The target was a DUF615 domain-containing protein from unclassified Burkholderiales.

Target sequence: MHFPDEKPSKTQRKREMHELQALGESLVALDDEELDRLPIDERLADAVREARGTRSHEGRRRQLQFIGRLMRAVDADALRAALAEIRR

Starting nanobody, numbered sequentially along the chain: QVQLVESGGGSVQAGGSLRLSCAASGVTLSGYWLGWFRQAPGKQREFVAAINWKGDFAYYADSVKGRFTITRDNAKNTMYLQMDSLKPEDTAVYYCNAFPVRTSEGSQNYWGQGTQVTVSS

The two are predicted to dock like this:
Amino acid sequence: MHFPDEKPSKTQRKREMHELQALGESLVALDDEELDRLPIDERLADAVREARGTRSHEGRRRQLQFIGRLMRAVDADALRAALAEIRR
Amino acid sequence: QVQLVESGGGSVQAGGSLRLSCAASGVTLSGYWLGWFRQAPGKQREFVAAINWKGDFAYYADSVKGRFTITRDNAKNTMYLQMDSLKPEDTAVYYCNAFPVRTSEGSQNYWGQGTQVTVSS
Repeated sequence: MHFPDEKPSKTQRKREMHELQALGESLVALDDEELDRLPIDERLADAVREARGTRSHEGRRRQLQFIGRLMRAVDADALRAALAEIRR
Repeated sequence: QVQLVESGGGSVQAGGSLRLSCAASGVTLSGYWLGWFRQAPGKQREFVAAINWKGDFAYYADSVKGRFTITRDNAKNTMYLQMDSLKPEDTAVYYCNAFPVRTSEGSQNYWGQGTQVTVSS
């Protein structure tokens, strides 16, 4: 089964990637109980936990970039809905 | 061989109700997050609802909150979407989705083939 494919412009794609990056970075503030309620796989959850424990500025920056790459496999709308419910 | 099969779609007048089912074979859903997504013609697929593997935490898109209810029955290897107060804007093909909690080898993200829901004004 294939969904209709429409090529986003280079500008739209860049904006989408920035939004995914920011969304992924927001997960670092969550505790483990909150993370366990999100529709994310084990790899992303582990990366978030590692970023919480990383103290050097450069190490944390690299970890946040890694999180951003893992976010490409996440359904962002489902994740935003889950985060909104957790924050209530 | 893994299959997710949606059923319960159809046509209904605005204000009506439908109940969708998603039955799985070839995989045990108890280790999965389960979700419903929909796609209207000419639009991108959008998230509708999801429920965690235990069934004790569910969440919804703002557009359906208060009208739709997702549930799961792990014993029957099935999940459901109760859709009440349907609007023409809910017209779409609805897909069930199973997303694995663990990413160990052999676990995959599965999608059903879809069931059509049409809401007439």

Nothing was measured at the bench; the structures and all effects on binding were computed.

The first trial built P100R from the starting design, and it was predicted to be the weaker binder. The binder's P100, in CDR3, had only grazed target D41, and the variant could not be placed reliably. So small a contact hardly explained the loss, though proline may have helped shape the loop.

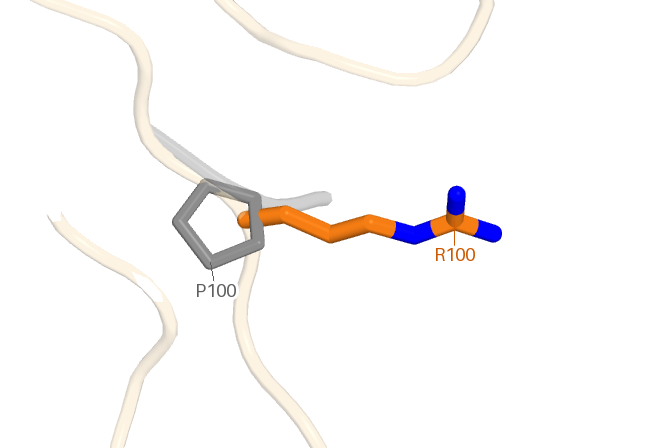
P100R laid onto the parent's pose, with no target residue near enough to draw; close-ups show old side chains in gray, new ones in orange and target residues in blue. Dashes in these pictures mark polar contacts in a single prediction; the text goes by what most predictions agree on, which may be fewer bonds.

The next trial paired W33H with S107P, a large predicted improvement, and this variant became the parent. In CDR1, W33 had rested against target R37, L38 and P39. Histidine kept the P39 contact and hydrogen-bonded to the backbone of target L38 and I40, as a small polar ring can along an exposed loop. Binder position 107 made no lasting contact before or after, so histidine offered the more visible explanation, but the trial did not separate the replacements.

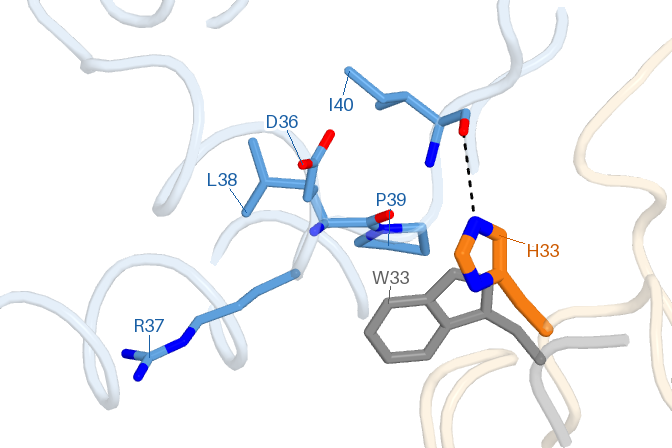
W33H beside target residues D36 to I40.

What F57V did to modelled binding was weaken it sharply. In CDR2, F57 had spanned target R37, A82, E85 and I86, whereas valine reached only R37. It was probably too short to cover the nonpolar patch at A82 and I86. Binder R45 also lost its salt bridge to target D75.

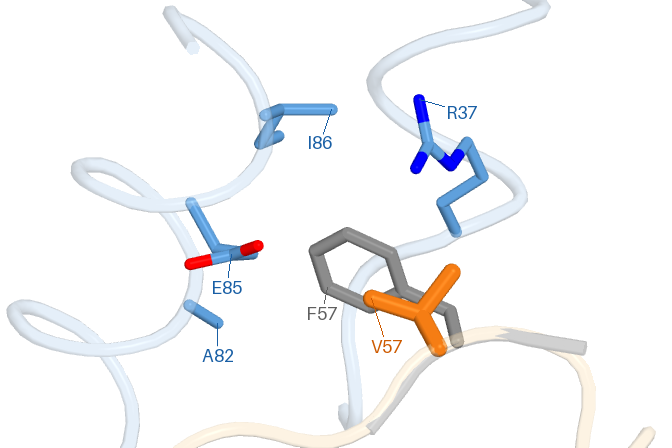
F57V with target R37, A82, E85 and I86.

The R102K variant, set against the parent, was computed to be an equivalent binder and was not kept. The CDR3 arginine had formed a salt bridge with target E42, which lysine merely brushed. That particular bridge seemed dispensable, at least while the positive charge remained.

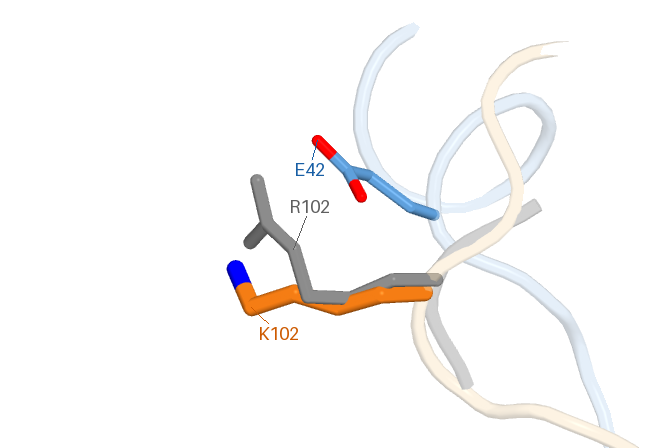
R102K near target E42.

Incorporating H33F was expected to reduce affinity. Phenylalanine lay against target R37, L38 and P39, as tryptophan had, and gave up histidine's hydrogen bonds to the backbone. With the binder's P107 still present, this isolated a contribution from H33, probably through those bonds.

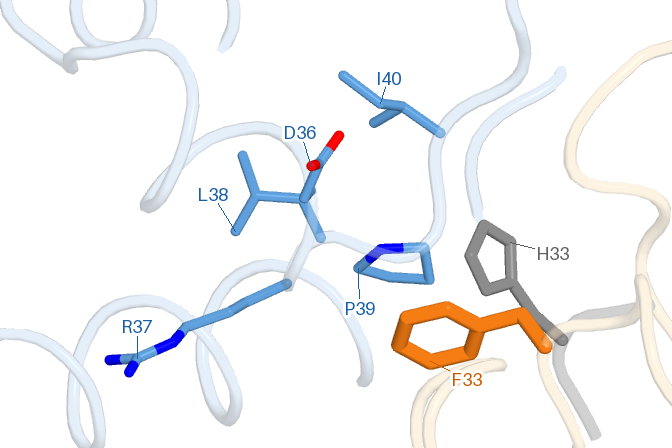
H33F alongside target R37, L38, P39 and I40.

A variant carrying H33G and N52L was built from the same parent and was predicted to be much the weaker binder. It had no dependable pose. Glycine removed the hydrogen-bonding ring, and leucine replaced a polar side chain at the fringe of target D36 and R37, but their shares of the loss were unknown.

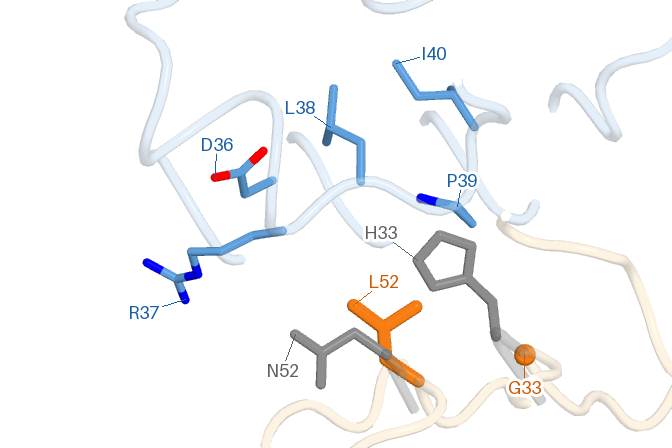
H33G and N52L with target residues D36 to I40.

Y59M was likely an improvement in modelled binding, and it was carried forward. The CDR2 tyrosine had touched target P39, A78, A81, A82 and E85, while methionine settled against P39, A78, L79 and A82. A flexible, nonpolar chain plausibly fitted this hydrophobic surface better. The whole binder also shifted: its N52 gained a hydrogen bond to the target's R37 backbone and its R45 lost the bridge to target D75, so the gain may not have been purely local.

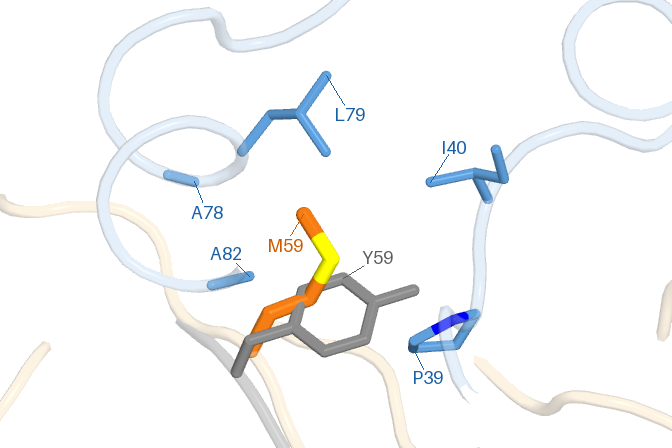
Y59M with target P39, I40, A78, L79 and A82, the old binder laid onto the new pose.

The predicted effect of R102T was to weaken binding. In the shifted parent, R102 formed a salt bridge with target D36 and lay against target R49 despite their like charges. Threonine held no stable contact, and the binder's neighbouring V101 lost its hold on both residues. Given that lysine had been tolerated, length, positive charge or both appeared to matter.

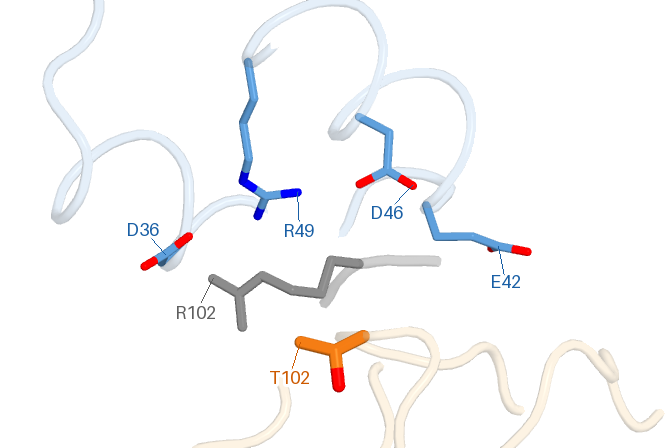
R102T with target D36, E42, D46 and R49.

Set against the parent, the I51V variant was an equivalent binder in the prediction, and isoleucine stayed. Either side chain only skimmed target P39, so trimming a methyl group changed little at the interface.

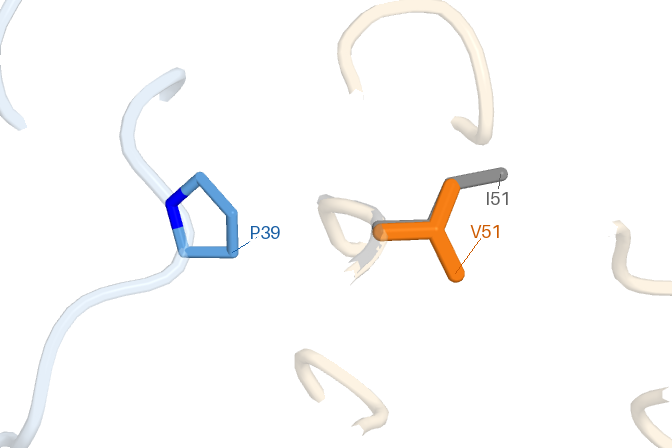
I51V near target P39.

Introducing F99V with T103F was expected to reduce affinity greatly. The binder's F99 had covered target P39, I40 and D41, whereas valine scarcely reached P39. Its T103 had sat against target E42, R43 and D46 and hydrogen-bonded to D46; phenylalanine lost that bonding and leaned on D41 and R43 in an altered pose. Either the lost aromatic cover or the lost polar contact could have been responsible.

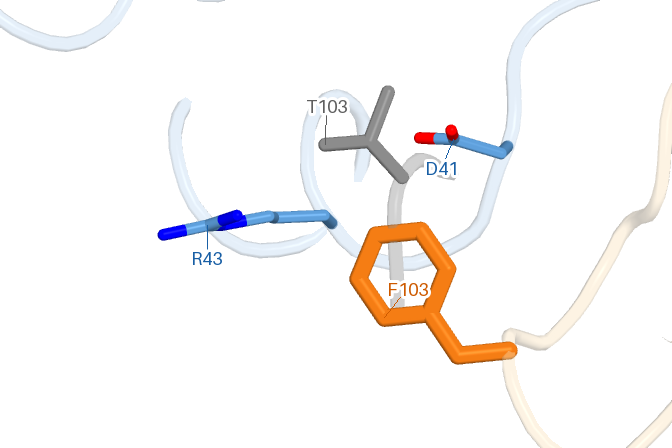
T103F with target D41 and R43, the old binder laid onto the new pose.

The next trial built M59Q and P100K into the parent, giving a far weaker predicted binder. No trustworthy pose emerged. Glutamine brought a polar amide to where methionine had met the target's nonpolar P39, A78, L79 and A82, and lysine replaced a proline resting on target E42. The latter recalled P100R, although neither replacement could be blamed alone.

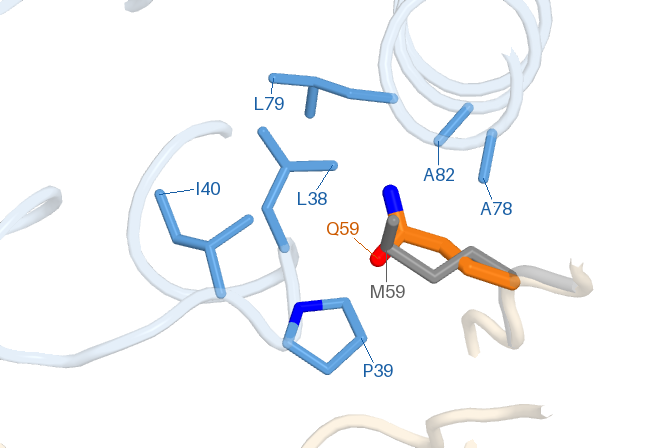
M59Q laid onto the parent's pose, near target P39, A78, L79 and A82.

F57K was likely a severe setback for computed affinity. In this parent, F57 lay across target R37, L38, P39, A82, E85 and I86. Lysine might have been imagined pairing with E85, but the variant found no convincing placement. Presumably a charge was poorly suited to a largely nonpolar site bordered by target R37.

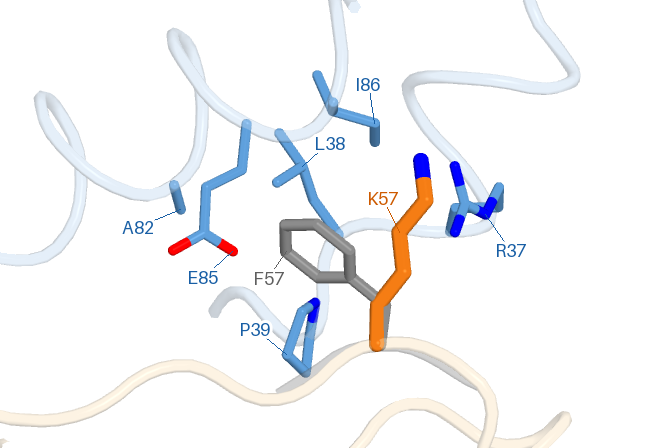
F57K laid onto the parent's pose, among target R37, P39, A82, E85 and I86.

What H33R did to predicted binding was weaken it greatly. Histidine had sat on target P39 while hydrogen-bonding to the target's L38 backbone, and the variant's pose was uncertain. Arginine can donate hydrogen bonds too, so its length or charge was the more probable difficulty.

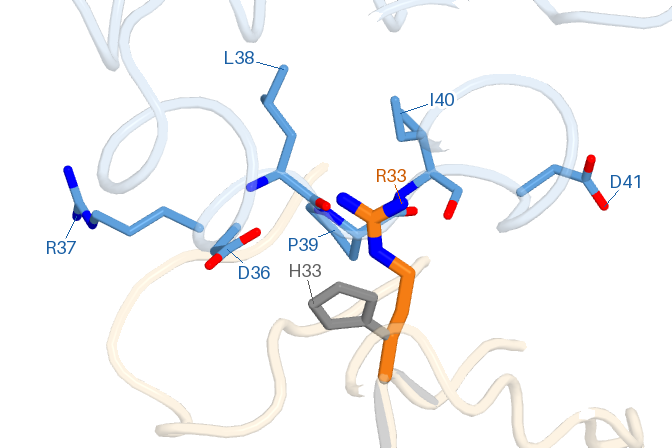
H33R laid onto the parent's pose, beside target residues D36 to D41.

The variant with F57W and V101L, compared with the parent, was modelled as a much weaker binder. Its contacts could not be established. Tryptophan may have been too bulky for the site between target R37 and I86, or leucine may have disturbed CDR3, where V101 had touched target D36 and made a backbone hydrogen bond to target R49.

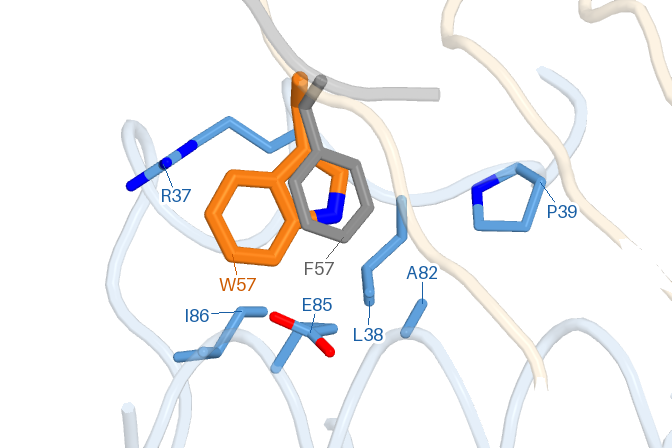
F57W with target R37, L38, P39, A82, E85 and I86.

Incorporating D56N was predicted to boost affinity, and the variant became the parent. The CDR2 aspartate had formed a salt bridge with target R37, yet asparagine made no persistent contact. The pose moved again: the binder's H33 transferred its hydrogen bond from the backbone of target L38 to that of I40, and framework F37 returned to target D75. The local contacts did not explain the gain, though releasing the bridge may have allowed a better overall fit.

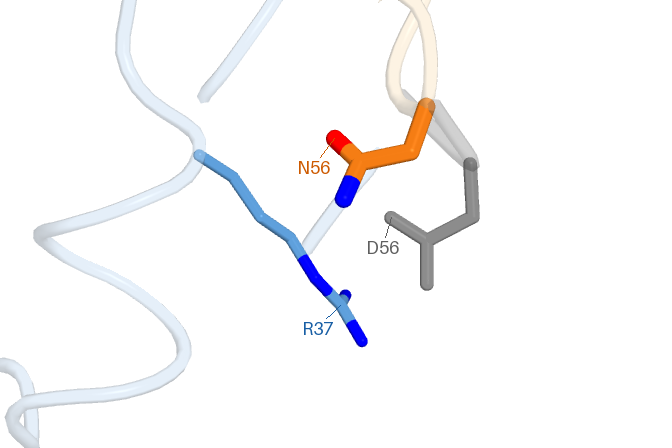
D56N near target R37.

The R102Y variant was made from this new parent and was, by prediction, far the weaker binder. R102 had returned to its salt bridge with target E42, and with tyrosine the complex had no well-defined arrangement. Taken with lysine and threonine, this suggested that a flexible, positive side chain suited this acidic region and that size alone did not suffice.

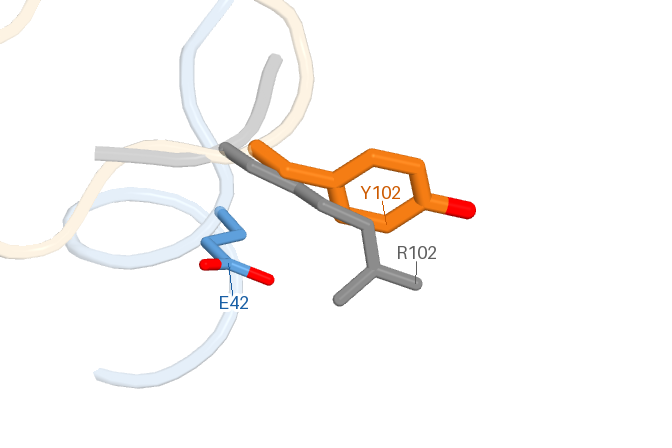
R102Y laid onto the parent's pose, near target E42.

F57L was likely a wash for predicted binding, and the parent was retained. Leucine lost the contact with target E85 but still reached R37, A82 and I86. Unlike valine, it apparently had enough nonpolar reach to stand in for the ring.

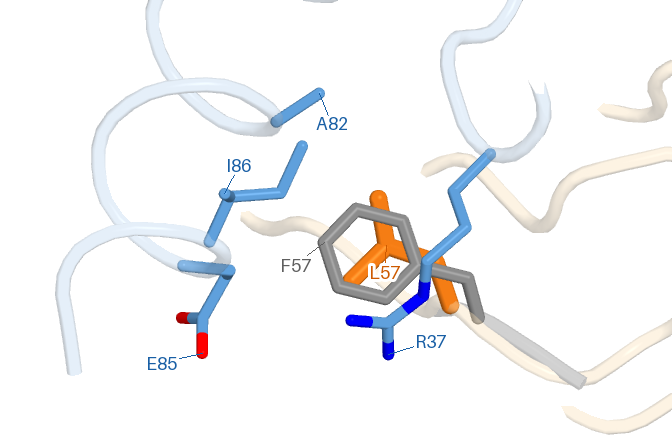
F57L with target R37, A82, E85 and I86.

The best design overall carried W33H, D56N, Y59M and S107P. It was predicted to bind far better than the start, with a confidently modelled interface.

Final sequence: QVQLVESGGGSVQAGGSLRLSCAASGVTLSGYHLGWFRQAPGKQREFVAAINWKGNFAMYADSVKGRFTITRDNAKNTMYLQMDSLKPEDTAVYYCNAFPVRTSEGPQNYWGQGTQVTVSS

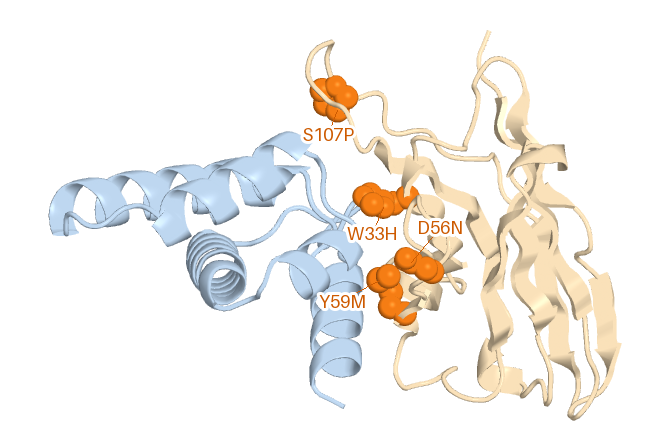
The final complex, with the target pale blue, the binder pale orange and the side chains that differ from the start as orange spheres.

The predictions favored a binder that held both the target's R37 to E42 stretch and its helical face from A78 to I86. Along the first, they preferred histidine at binder position 33, compact and able to hydrogen-bond to the target backbone, over phenylalanine or arginine. The binder's N52 also bonded to that backbone and its F99 covered target I40 and D41, though neither was tested alone. Along the helix, they favored a nonpolar side chain with sufficient reach at binder position 57, phenylalanine or leucine, and methionine over tyrosine at 59. Framework F37 and F47 lay nearby, on target D75 and on D77, A78 and A81 respectively.

Elsewhere in the binder, the predictions favored arginine or lysine at 102, proline at 100 and neutral asparagine over aspartate at 56, even at the cost of a salt bridge. They argued against a short or charged side chain at 57, threonine or tyrosine at 102, and a positive residue in place of H33 or P100, however inviting the target's nearby acidic residues looked.